# Shaping a minibinder for a NIPSNAP family protein

The target is a NIPSNAP family protein from Enterobacterales, possibly a single domain of it. Its binding site spans helices and strands, mixing aromatic and aliphatic side chains with several arginines.

Target sequence: MPNVIEVLQYTLNPGTGDAFHSVMKCQSVPLHTSCGINVLRFGNSLHDNDNYYLVREFENLAKMEAVLAQFYADSRWREGPRSEIISMIQESHRVVMSGDLPIA

Starting minibinder, 90 residues: MLEEILEAFAAILGDKFDPNNPTPNQAEEVGLVLEFFQAAKEARRLKGSPEGEAARDKLDEAKFKAFAFANKHFPKGDAEDIQEFMMGRV

Folding the sequences together gives this model.
Amino acid sequence: MPNVIEVLQYTLNPGTGDAFHSVMKCQSVPLHTSCGINVLRFGNSLHDNDNYYLVREFENLAKMEAVLAQFYADSRWREGPRSEIISMIQESHRVVMSGDLPIA
Amino acid sequence: MLEEILEAFAAILGDKFDPNNPTPNQAEEVGLVLEFFQAAKEARRLKGSPEGEAARDKLDEAKFKAFAFANKHFPKGDAEDIQEFMMGRV
């Protein structure tokens, strides 16, 4: 059974790319790992430092929803990086895809 | 759109929120959050057009208004829950 890949793209407030990455690298992503969430990739876009990506992997759709619900309810998220993260995001977009990529 | 906002406020505020009889501050914030989602829809519709930059400016204004009102008139935890709901998956 193929895993599920979630790709998030954030458009950040101008000039906040480095600050956002610091919070992701030092606080949010380590918290993801401690909650059992596999973060495959994260970082600033090469073309625009204020454009950011986060790629997370889950066993299936049901597990994705359950694990994320637990993550966002966790006091370490709510009392930790949440406020700073949401203050720097202008908008976000989400794509959820199969980990089984088509052969081209 | 309004129904999802009212459901979110009920979940966030619990017994403090009656959708049939909201407090003036609750009603104002619901309206500001609705305006935010409407501005977001319009910004997506106009992306890449000459009007797109103005639509994004209105979206940024709508976000600021809803965030500021929540911070001023709601307990910190409730304000941040509303703001997280607005920003979606983070």
């Amino acid at each position: 059974m193929p895993n599920v890949i979630e790709v998030l793209q954030y458009t950040l407030n101008p000039g906040t790319g480095d600050a956002f990455h610091s919070v992701m690298k030092c606080q949010s992503v380590p918290l993801h790992t401690s909650c059992g969430i596999n973060v495959l990739r994260f970082g600033n876009s090469l073309h625009d430092n204020d454009n950011y990506y986060l790629v997370r992997e889950f066993e299936n759709l049901a597990k994705m929803e359950a694990v994320l619900a637990q993550f966002y309810a966790d006091s370490r998220w709510r009392e930790g990086p949440r406020s700073e993260i949401i203050s720097m995001i202008q908008e976000s977009h989400r794509v959820v895809m199969s980990g089984d990529l088509p052969i081209a | 759109m309004l129904e999802e906002i009212l459901e979110a406020f009920a979940a966030i505020l619990g017994d403090k929120f009656d959708p049939n009889n909201p407090t003036p501050n609750q009603a104002e914030e619901v309206g500001l959050v609705l305006e935010f989602f409407q501005a977001a829809k319009e910004a997506r519709r106009l992306k890449g057009s000459p009007e797109g930059e103005a639509a994004r400016d209105k979206l940024d204004e709508a976000k600021f208004k809803a965030f500021a009102f929540a911070n001023k008139h709601f307990p910190k935890g409730d304000a941040e829950d509303i703001q997280e709901f607005m920003m979606g998956r983070v």

Every structure and outcome here is a computed estimate, and none has been measured. Each round makes one swap in the parent, the best design so far, and compares the two.

## Round 1: F67L

Q: Binder F67, in helix 3, only grazes target I86. Should F67L be avoided?

A: Yes, predicted binding drops. The model cannot place the variant confidently, and such a faint original contact does little to explain why.

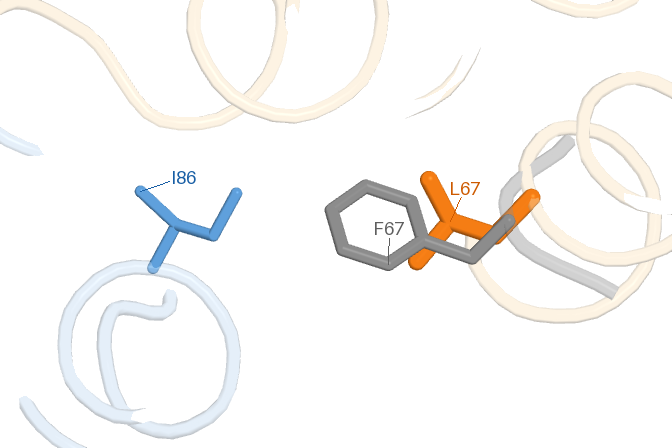
F67L beside target I86, with the old side chain gray, the new one orange and target residues blue. These views use one predicted model apiece and draw its polar contacts as dashes; the text follows the consensus of the predictions, so the two can differ.

## Round 2: K63V

Q: Binder K63, in helix 3, hydrogen-bonds to the backbone of target I86 and I89. My colleague thinks K63V binds more poorly than the parent. Is that so?

A: The prediction agrees, and no reliable pose emerges. Valine is short and has no side-chain donor, so it presumably forfeits those bonds.

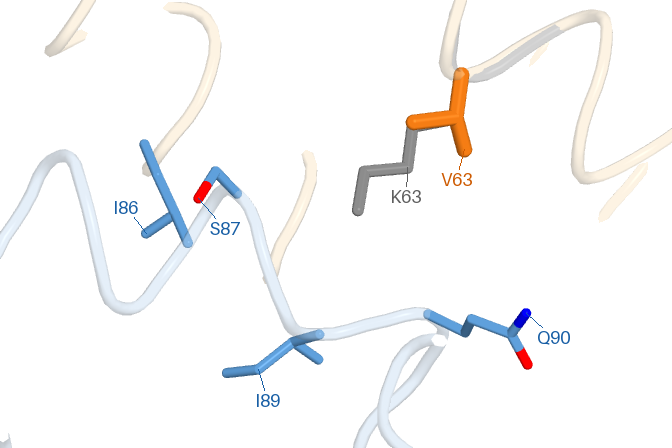
K63V laid onto the parent's pose, near target I86, S87, I89 and Q90.

## Round 3: F67Q

Q: How does binding shift, if at all, when F67Q puts a polar amide in place of the binder ring that brushes target I86?

A: It shifts downward in the model, leaving the pose uncertain. Polarity alone is an unlikely cause, since greasy leucine also loses.

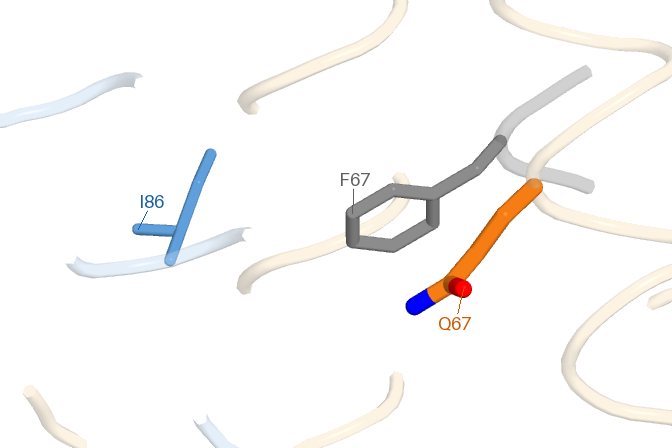
F67Q next to target I86.

## Round 4: E84R

Q: Binder E84, in helix 4, hydrogen-bonds to target W77 and both packs against and salt-bridges target R82. Is E84R one to avoid?

A: Yes, computed binding falls, with no dependable pose. The swap probably turns attraction to target R82 into repulsion.

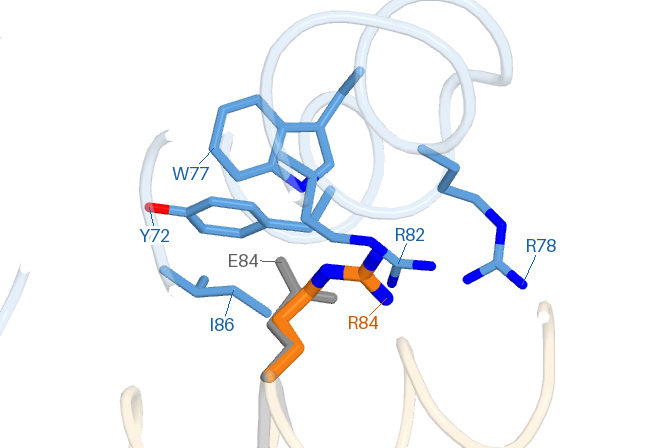
E84R overlaid on the parent's pose, with target Y72, W77, R78, R82 and I86.

## Round 5: E80D

Q: Binder E80, in helix 4, forms a salt bridge with target R82. Is my colleague correct that E80D weakens binding?

A: Yes, as modelled, and the binder's placement becomes doubtful. Aspartate keeps the charge but is one carbon shorter, so reach may matter here.

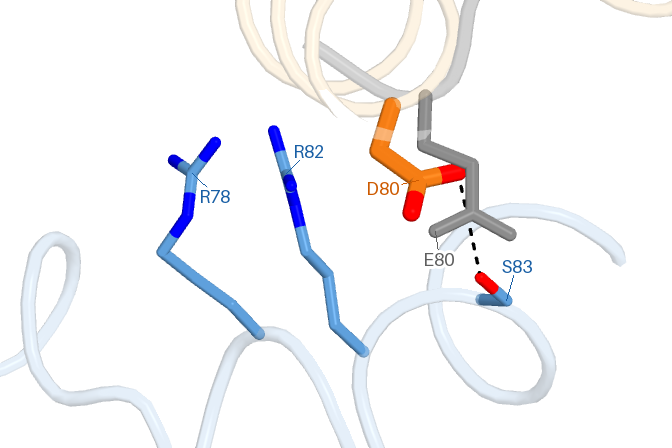
E80D with target R78, R82 and S83.

## Round 6: E80K

Q: Could you tell me what happens when E80K reverses the binder charge paired with target R82?

A: Predicted binding goes down, without a trustworthy pose. Lysine has length and aspartate has negative charge, but this position seems to need both.

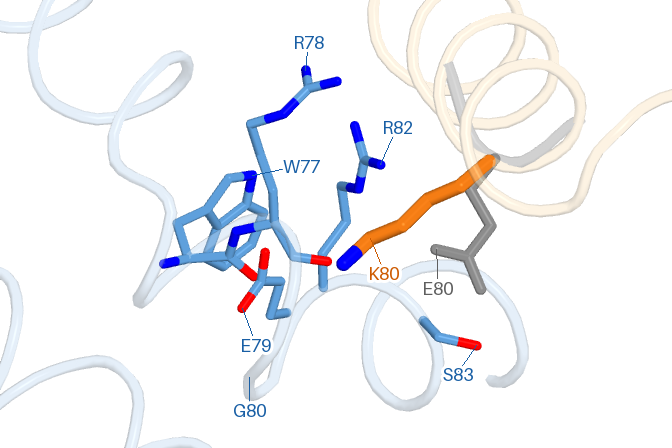
E80K placed on the parent's pose, among target W77, R78, R82 and S83.

## Round 7: F67M

Q: Should we steer clear of F67M, which trades the binder's light aromatic contact with target I86 for a flexible chain?

A: Yes, it is expected to bind less well, and its pose is unresolved. Hydrophobic bulk alone apparently cannot replace the ring.

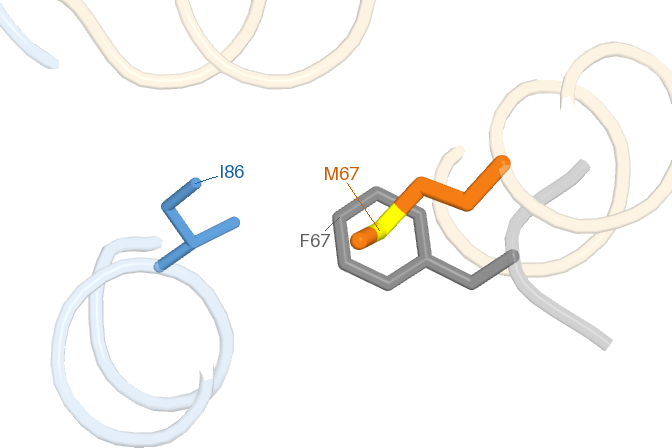
F67M alongside target I86.

## Round 8: E84V

Q: E84V removes the binder carboxylate that engages target W77 and R82. A colleague expects poorer binding; what is your opinion?

A: The model sides with your colleague and finds no convincing pose. Valine brings no repulsive charge, so losing the polar bonds may be harmful enough.

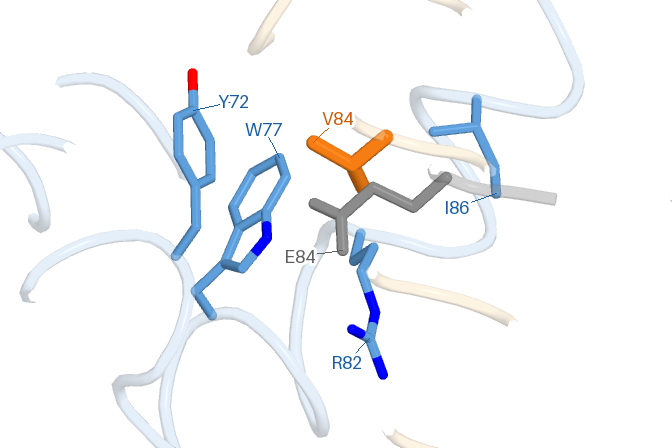
E84V amid target Y72, W77, R82 and I86.

## Round 9: K63M

Q: Which way, if any, does binding move with K63M, at the binder lysine that bonds to the backbone of target I86 and I89?

A: Downward, by prediction, with no settled pose. Methionine has much of lysine's length yet loses as valine does, which points to the missing amino group.

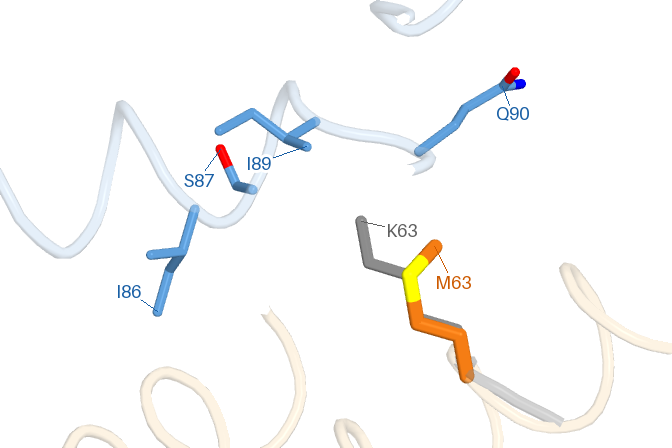
K63M superimposed on the parent's pose, by target I86, S87, I89 and Q90.

## Round 10: D81Q

Q: Binder D81, in helix 4, salt-bridges target R78 and R82. Is D81Q best avoided?

A: Yes, modelled binding declines and the pose is unclear. Glutamine is both neutral and longer, and either difference could upset the pairing.

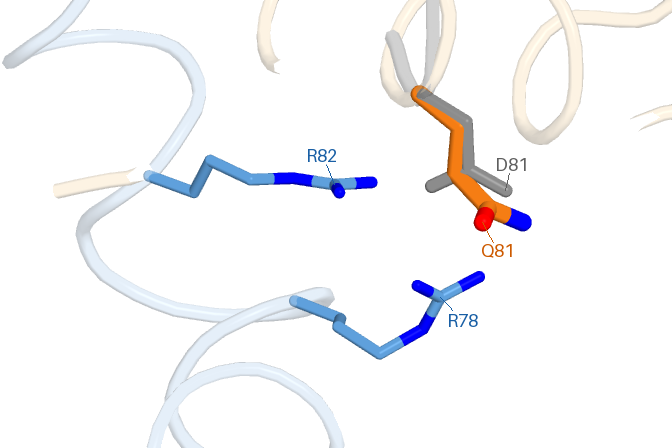
D81Q set onto the parent's pose, near target R78 and R82.

## Round 11: R89I

Q: Binder R89, in the terminal loop, rests against target L8, L68, Y72 and R94, whose positive charge sits close to its own. Does R89I bind more poorly, as my colleague suspects?

A: Yes, according to the prediction, which yields no firm pose. Arginine's long reach may be worth more than relief from that repulsion.

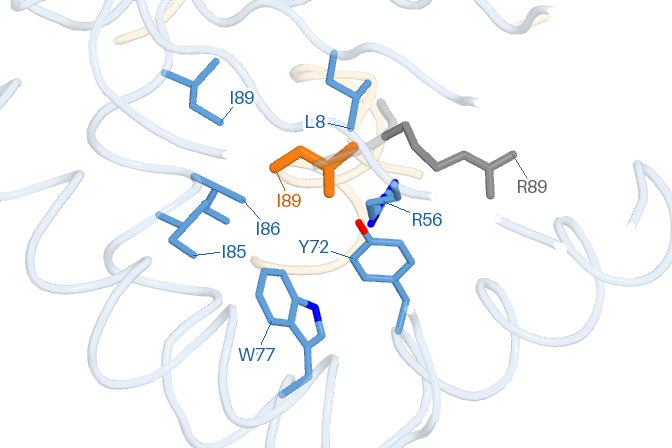
R89I with target L8, R56, Y72, W77, I85, I86 and I89.

## Round 12: F67I

Q: Is there any shift with F67I, which puts a branched side chain where the binder's ring skims target I86?

A: Computed binding shifts down, again with an uncertain pose. The contacts don't explain it, though the ring might help support the binder's own fold.

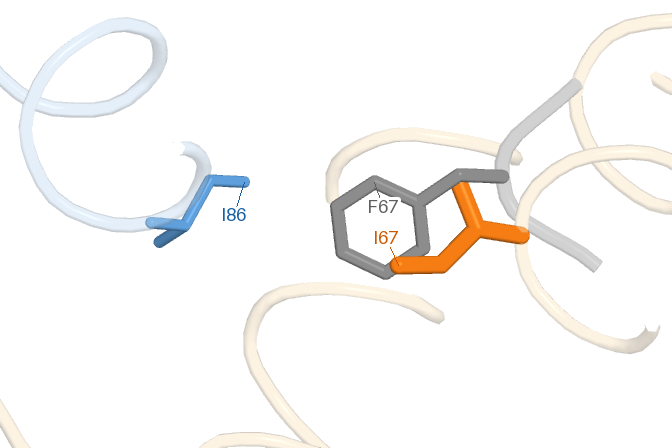
F67I close to target I86.

## Round 13: D81E

Q: D81E lengthens the binder acid that pairs with target R78 and R82. Should it be avoided?

A: Yes, predicted binding weakens, and no pose is credible. Glutamate and glutamine share an extra carbon, suggesting that aspartate's short geometry matters.

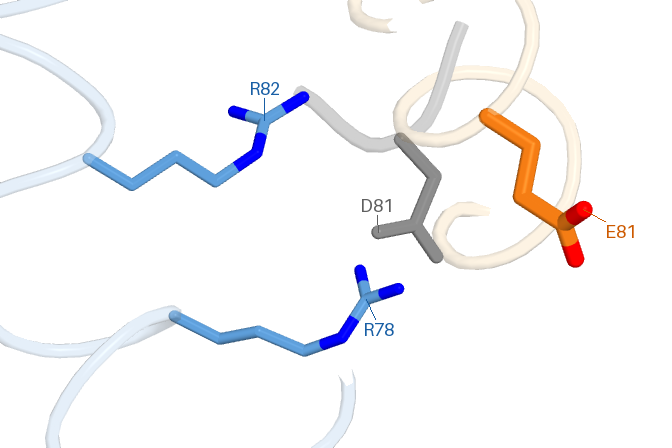
D81E beside target R78 and R82.

## Round 14: V90P

Q: Binder V90, the last residue, nestles against target W77, I85 and I89, and makes a backbone hydrogen bond with target Y72. Is it true, as my colleague thinks, that V90P binds more poorly?

A: No, it is predicted to bind far more strongly and becomes the parent. Proline keeps the bond to target Y72 and the packing with I85 and I89, while trading W77 for Y10. Elsewhere, binder F36 and A40 now meet target E91, and binder R44 hydrogen-bonds to target Q9. The rigid ring plausibly steadies the tail and helps the rest of the binder seat.

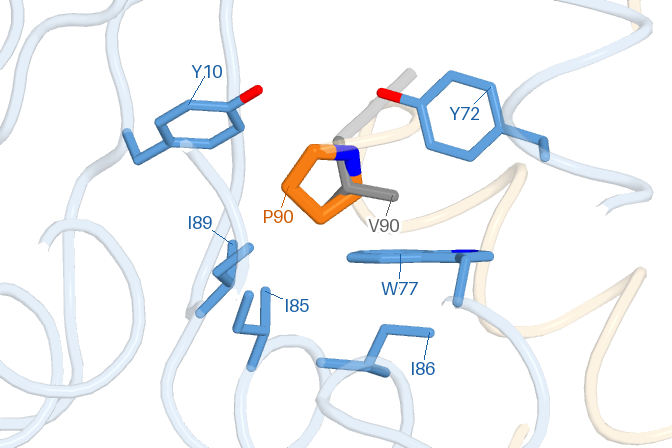
V90P among target Y10, Y72, W77, I85, I86 and I89.

## Round 15: E84W

Q: In the new parent, binder E84 lies against target Y72, R82 and I86, hydrogen-bonds to W77 and salt-bridges R82. How does binding shift with E84W?

A: Steeply downward in the model, so the parent stays. Tryptophan packs against target Y72, W77, I85, I86 and I89 but loses both polar bonds, and the pose moves. Binder G77 gains a backbone hydrogen bond with target R82, and binder E80 touches and hydrogen-bonds to target S83. However, the contacts just gained by binder F36, A40 and R44 vanish. Extra greasy surface apparently cannot replace the acid.

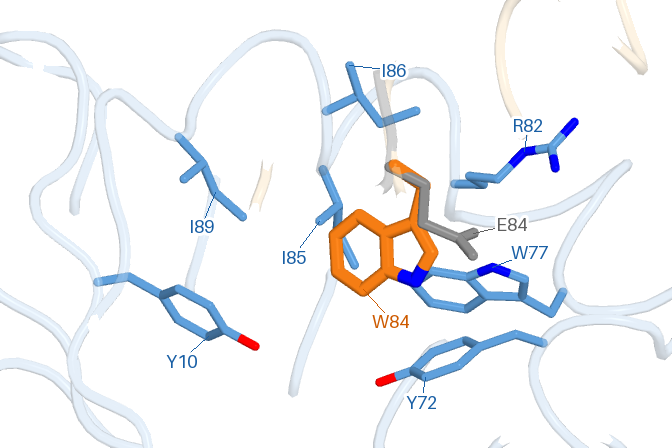
E84W with target Y10, Y72, W77, R82, I85, I86 and I89.

## Round 16: E84D

Q: E84D shortens that same binder acid, the partner of target W77 and R82. Should it be avoided?

A: No, it greatly boosts predicted binding and is carried forward with V90P. Aspartate retains the hydrogen bond and salt bridge and packs against target W77 and R82, giving up Y72 and I86.

Binder E80 and D81 lose their salt bridges to target R82. Meanwhile, target R78 gains packing from binder E80 and a backbone hydrogen bond with binder G77, and binder K47 salt-bridges target D48. Unlike arginine, valine or tryptophan, aspartate preserves the carboxylate, and its shorter reach may let helix 4 settle better.

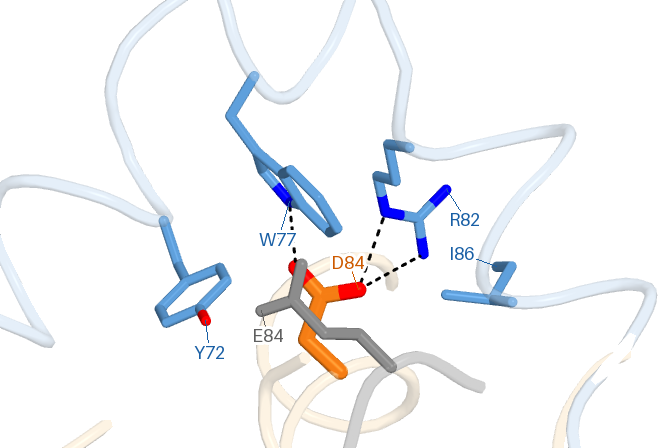
E84D near target Y72, W77, R82 and I86.

## Round 17: A11K

Q: Binder A11, in helix 1, has no consistent contact with the target. Would you agree with my colleague that A11K binds more poorly?

A: No, predicted binding is comparable, and the parent is kept. Lysine only just reaches target E65, probably too loosely for their opposite charges to help.

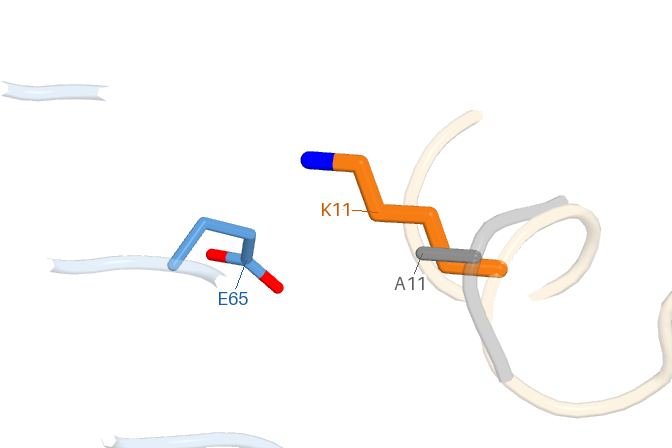
A11K and target E65.

## What this target wants

The best design carries V90P and E84D. Its interface is confidently modelled, and it is predicted to bind far better than the start.

Final sequence: MLEEILEAFAAILGDKFDPNNPTPNQAEEVGLVLEFFQAAKEARRLKGSPEGEAARDKLDEAKFKAFAFANKHFPKGDAEDIQDFMMGRP

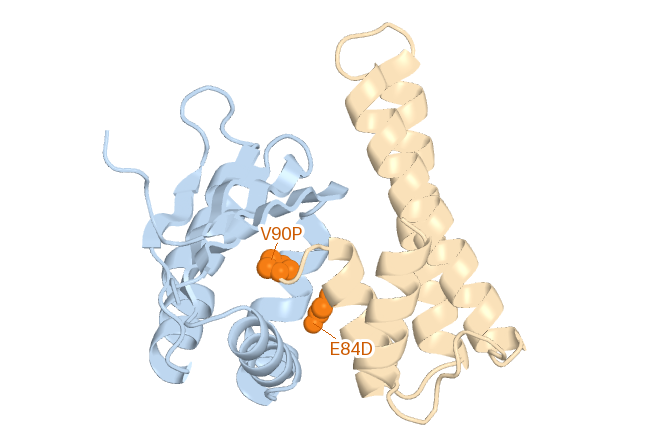
The final complex, with the target pale blue, the binder pale orange and the side chains changed from the start as orange spheres.

The predictions favor an acidic face on binder helix 4, with carefully matched lengths. Aspartate at 84 engages target W77 and R82, while glutamate at 80 and aspartate at 81 end up salt-bridging target R78.

In helix 3, they favor lysine at 63 to bond to the target backbone, and phenylalanine at 67 against target I86. In the tail, they favor proline at 90 against target Y10, I85 and I89. They also favor arginine at 89, which in the final model lies along target L68 and Y72 and salt-bridges target E65. Binder R44 and K47 add salt bridges to target E91 and D48, though neither position was varied.

The models argue against removing or reversing the helix 4 charges, resizing the acids at 80 and 81, putting greasy residues at 63, 84 or 89, and replacing the ring at 67. The swaps at 63, 67, 80, 81 and 89 were tried only in the starting design, so those preferences are less certain for the final one.